# Editing a minibinder against DNA polymerase III subunit beta

The target is DNA polymerase III subunit beta from Clostridium botulinum, possibly just one domain of it.

Target sequence: MKFIISRKDLLNRLNGISEAITNSSSEALLKDIVIVAGYNTLYLMGKYLDFKITLQTNCEVLEVGTILVESEIFKNIIEDIDDDYITVKSFDHNCINISSINSNLNIFTKNITTYL

Starting binder: MAKELLKKVKKKFKKKFGIEISEELIKIVESAIESFDPNDNYIIIIEFYYNGEIIAIIIIVNNGEQEILIFQGSKKDYEKLLQ

All structures and outcomes here are computational predictions, with no experimental confirmation.

## Trial 1: E47G and Y49F

Glu47 and Tyr49, on the binder's first strand, form backbone hydrogen bonds with target Lys52 and Asp50 respectively, and Tyr49 also touches target Phe51. The variant ranks far worse than the parent (the best design so far) and has no reliable pose. Glycine may loosen the strand, though the missing hydroxyl could also matter.

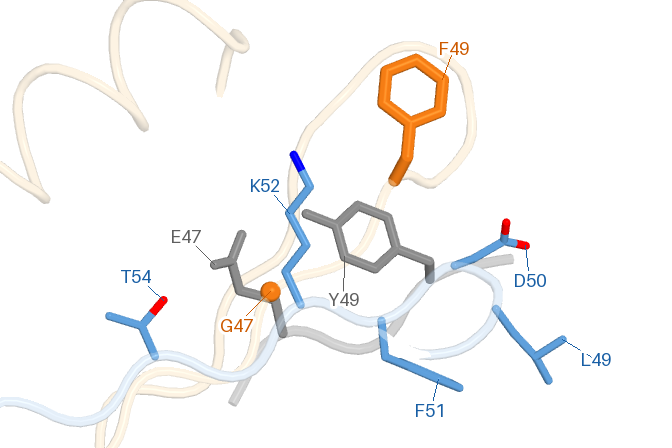
E47G and Y49F near target Asp50, Phe51 and Lys52, with old side chains gray, new ones orange and target residues blue. Each close-up shows one of several predicted models, with close polar atoms joined by dashes; the text counts only contacts that most of the models share.

## Trial 2: I44L and E47M

On the same strand, Ile44 rests against target Leu55, and Glu47 against target Lys52. These edits are expected to reduce affinity, and the binder's placement becomes uncertain. Losing a strand-favoring branched residue, or a negative charge beside lysine, could be responsible.

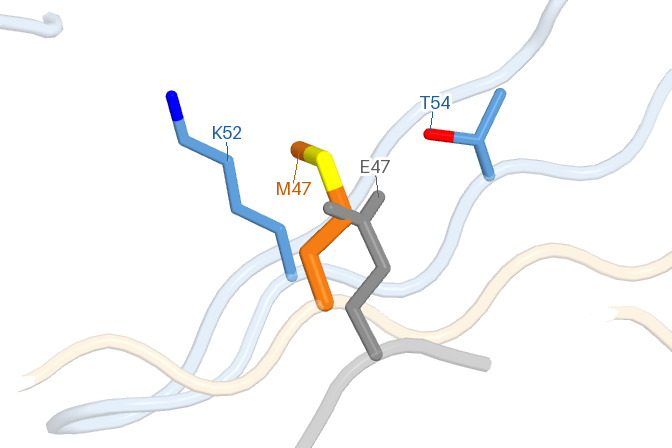
E47M beside target Lys52 and Thr54.

## Trial 3: N41S and Y49R

Binder loop residue Asn41 has no consistent contact, while Tyr49 lies against target Asp50 and Phe51. The pair ranks worse, with no dependable pose. Arginine might complement aspartate, but perhaps replaces the ring's packing poorly.

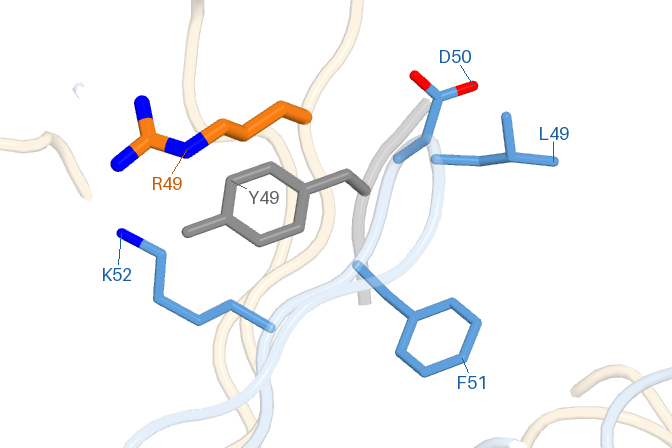
Y49R near target Asp50, Phe51 and Lys52.

## Trial 4: F36A and I44Q

Binder Phe36, in the loop, and Ile44 both touch target Leu55, and Phe36 also reaches target Arg13. Predicted affinity drops sharply, and no clear binding mode emerges. Both edits remove hydrophobic surface around Leu55, a plausible cause.

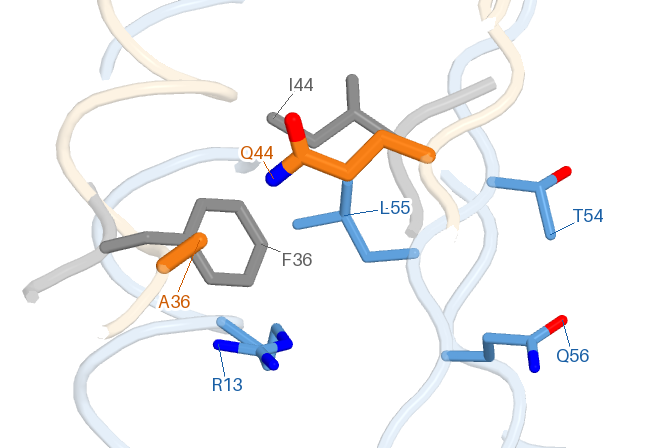
F36A and I44Q around target Arg13 and Leu55.

## Trial 5: I43V and F48Y

In the binder's strand, Ile43 packs and pairs its backbone with target Gln56, while Phe48 meets target Phe51. This design ranks far better and becomes the parent.

Both new side chains keep their partners, although the backbone bond to Gln56 drops out. On the binder's second helix, Leu25 gains contact with target Phe51, and Ile28 with target Ala20 and Ile53. The helix may sit more snugly, but neither edit can be credited alone.

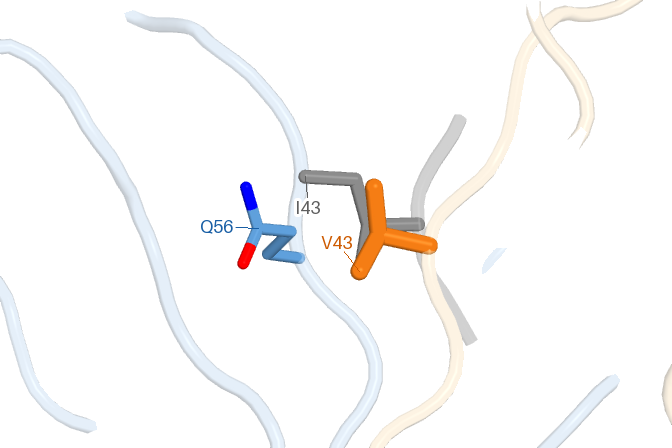
I43V next to target Gln56.

## Trial 6: L25E and D37E

Binder Leu25 touches target Phe51 and Ile53. In the loop, Asp37 makes a salt bridge to target Lys8 and a hydrogen bond to target Asn12. The result ranks worse than the parent. Glu25 finds no stable partner, and Glu37 keeps only the salt bridge. A charge probably suits that hydrophobic patch poorly, and the lost hydrogen bond may add to the cost.

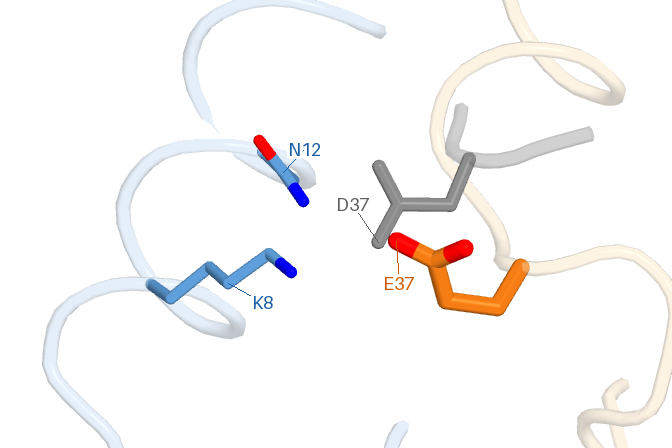
D37E with target Lys8 and Asn12.

## Trial 7: S35F and I45T

Binder loop residue Ser35 touches target Asn15 and hydrogen-bonds to the backbone of target Gly16. Ile45 pairs its backbone with target Thr54. The edits are expected to enhance affinity, and both carry forward.

Phe35 spreads across Asn12, Asn15, Gly16 and Glu19 of the target helix, while Thr45 preserves the strand pairing. Glycine's lack of a side chain likely leaves room for a ring, although threonine may contribute too.

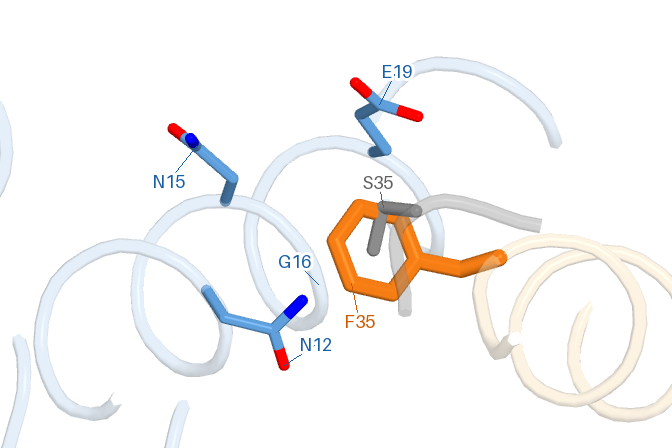
S35F against target Asn12, Asn15, Gly16 and Glu19.

## Trial 8: K27Y and F35L

Lys27, on the binder's second helix, only grazes target Ser24, whereas Phe35 covers the target helix around Gly16. The variant ranks far worse and cannot be placed with confidence. Leucine may be a poor substitute for the flat ring, or the bulky tyrosine may disturb the fit.

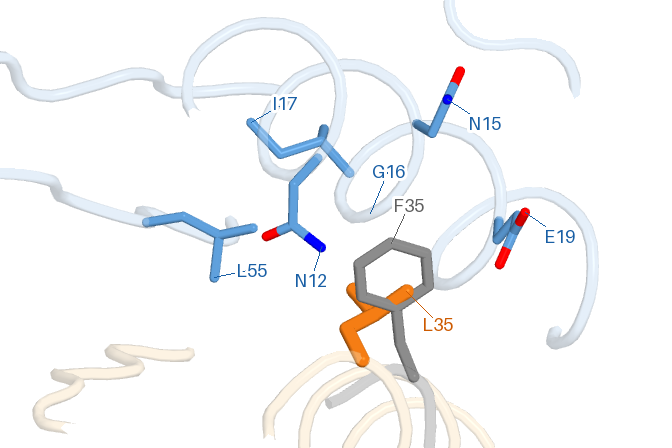
F35L among target Asn12, Asn15, Gly16 and Glu19.

## Trial 9: Y48E and Y49V

Binder Tyr48 contacts target Asp50 and Phe51, while Tyr49 pairs with target Asp50 and touches target Lys52. A large loss of affinity is predicted. There is no trustworthy pose to inspect, but removing both rings and putting an acid near Asp50 are likely liabilities.

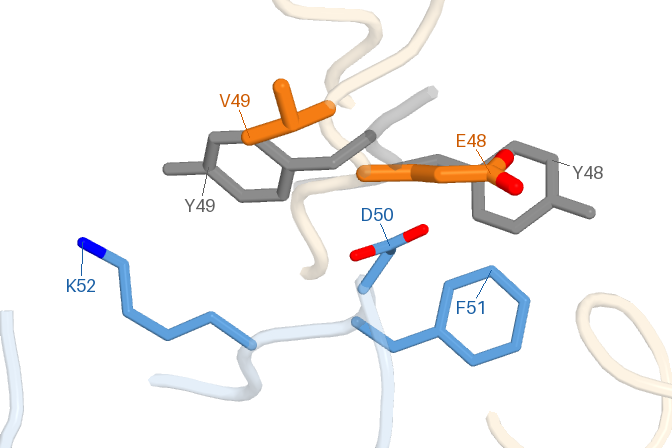
Y48E and Y49V beside target Asp50, Phe51 and Lys52.

## Trial 10: I44V and Y48F

Binder Ile44 sits on target Leu55, and Tyr48 on target Asp50 and Phe51. Trimming both gives a design that ranks far worse. Val44 still reaches Leu55, and Phe48 retains Phe51 but leaves Asp50. Thinner packing may contribute, though such modest changes hardly explain the size of the drop.

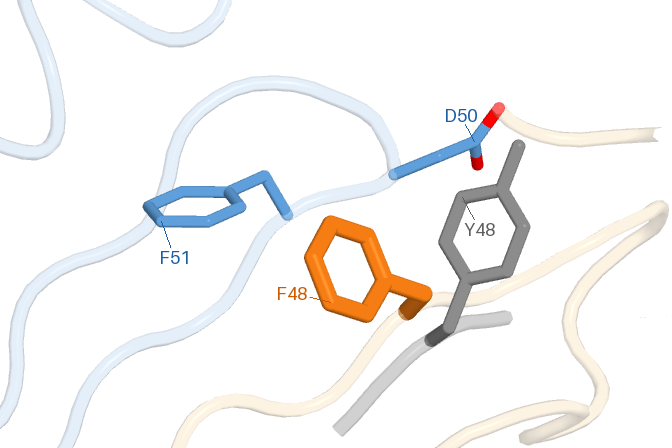
Y48F near target Asp50 and Phe51.

## Trial 11: F35Q and E47D

Binder Phe35 lies along the target helix, and Glu47 forms a salt bridge with target Lys52 in this parent. Together the edits are expected to reduce affinity. Asp47 keeps the bridge and backbone pairing, while Gln35 loses target Asn12. That points tentatively to the missing ring.

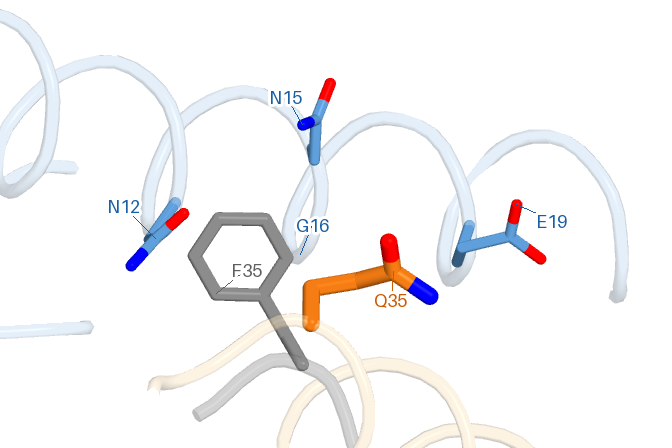
F35Q by target Asn12, Asn15, Gly16 and Glu19, with the old binder overlaid on the new pose.

## Trial 12: F35M and I44V

The parent's Phe35 reaches from target Asn12 to Glu19, and its Ile44 meets target Leu55. This combination ranks far worse. Met35 touches only target Gly16 and Glu19, while Val44 stays on Leu55. Reduced helix coverage is a plausible cause, but I44V also appears in trial 10 and may share the blame.

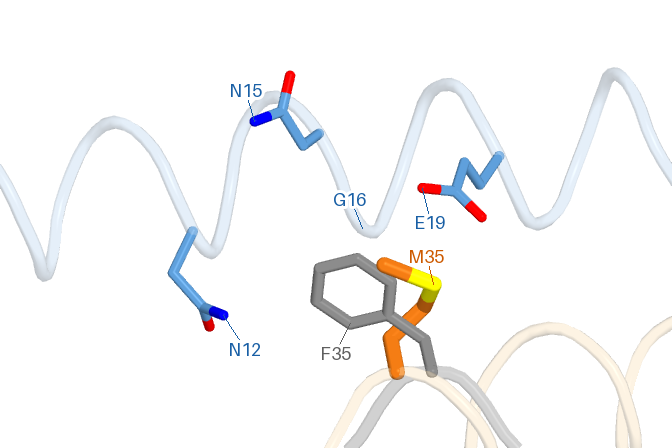
F35M alongside target Asn12, Asn15, Gly16 and Glu19.

## Trial 13: F36M and Y48F

Binder Phe36 contacts target Arg13 and Leu55, and Tyr48 contacts target Asp50 and Phe51. The design ranks worse. Met36 trades Leu55 for target Asn12, Phe48 loses Asp50, and binder Asp40 approaches the like-charged target Asp9. Any of these could be costly.

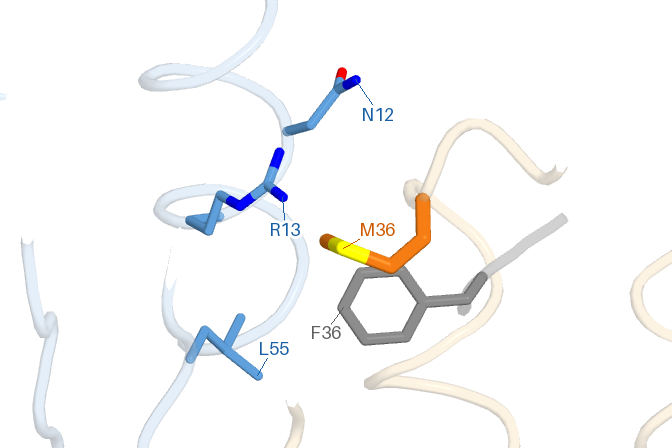
F36M with target Asn12, Arg13 and Leu55.

## Trial 14: V43N and Y48F

Binder Val43 leans on target Gln56, and Tyr48 on target Asp50 and Phe51. Affinity is expected to fall steeply. Asn43 keeps the packing and gains a backbone bond to Gln56, but Phe48 again loses Asp50, and binder Phe35 slips off target Asn12. Asparagine's low strand preference or the absent hydroxyl may outweigh the added bond.

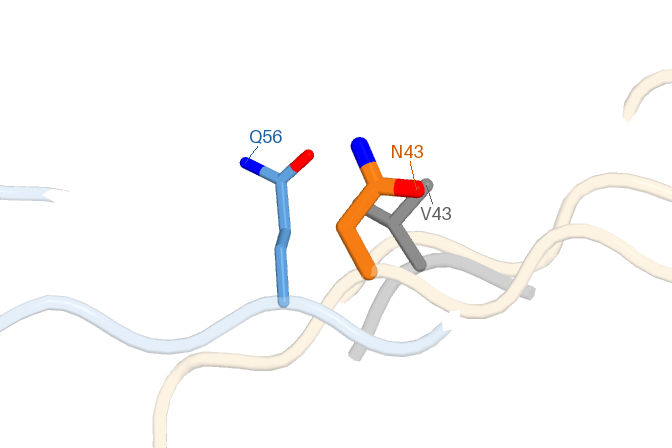
V43N beside target Gln56.

## Trial 15: F36Y and T45N

Binder Phe36 lies against target Arg13 and Leu55, while Thr45 pairs with target Thr54. Against the parent, this ranks far worse. Tyr36 adds a hydrogen bond to Arg13 and Asn45 stays paired, so their contacts do not explain the result. As in trial 14, asparagine may weaken the strand.

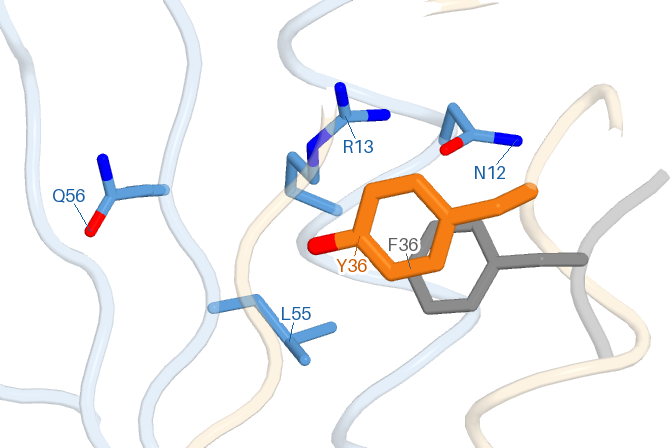
F36Y near target Asn12, Arg13, Leu55 and Gln56.

## Trial 16: F36M and Y42F

Binder Phe36 touches target Arg13 and Leu55, whereas Tyr42, in the first strand, has no persistent contact. The variant ranks better, and both edits are kept.

Met36 holds both partners, and Phe42 brushes target Arg13 and Gln56. Binder Glu24 gains hydrogen bonds to target Ser25, while Tyr48 loses its target packing. Since F36M also appears in trial 13, its value may depend on the accompanying edit, or Y42F may supply the gain.

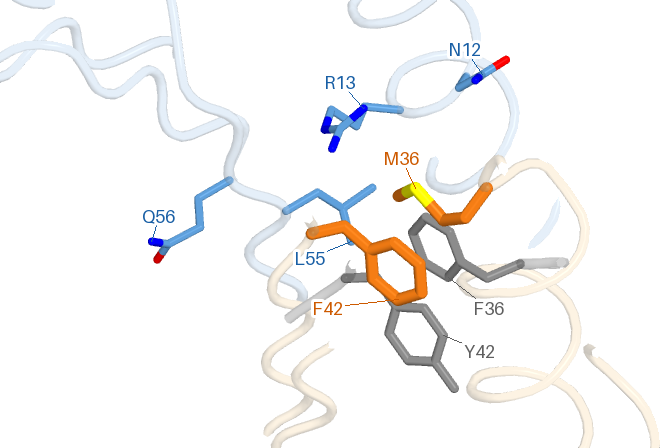
F36M and Y42F around target Asn12, Arg13, Leu55 and Gln56.

## What this target wants from a binder

The best design comes from trial 16 and carries S35F, F36M, Y42F, I43V, I45T and F48Y. It ranks far better than the start, with a confidently predicted interface.

Final binder: MAKELLKKVKKKFKKKFGIEISEELIKIVESAIEFMDPNDNFVITIEYYYNGEIIAIIIIVNNGEQEILIFQGSKKDYEKLLQ

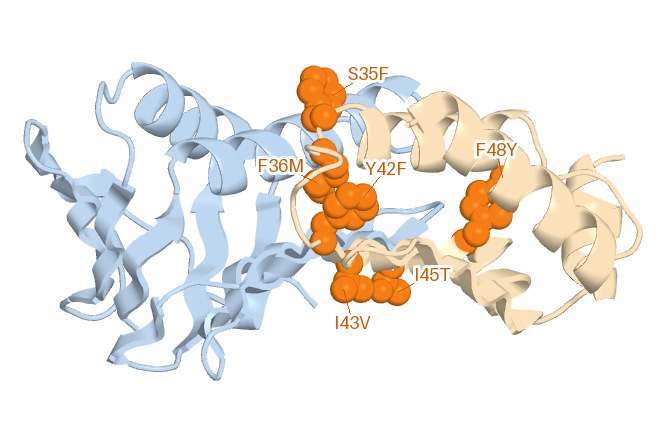
The final complex, with the target pale blue, the binder pale orange and side chains that differ from the start as orange spheres.

The predictions favor a binder strand whose positions 43, 45, 47 and 49 pair with the backbone of target Gln56, Thr54, Lys52 and Asp50. Preferred side chains are the branched Val43, Ile44 and Thr45, an acid at 47 facing target Lys52, and tyrosines at 48 and 49. Tyr48 ends without a steady target contact, so its role may be indirect.

They also favor an aromatic ring at binder position 35 over target Gly16, and hydrophobic cover for target Leu55, Ile53 and Phe51, supplied by binder Met36, Ile44, Ile46 and Ile28. Binder Asp37 and Glu24 add polar links to target Lys8 and Ser25.

Designs rank worse with glycine or asparagine in the pairing strand, acids at binder positions 25 or 48, or replacements for Phe35, Ile44, Tyr48 or Tyr49. Because every trial combines edits, these single-position preferences remain inferences.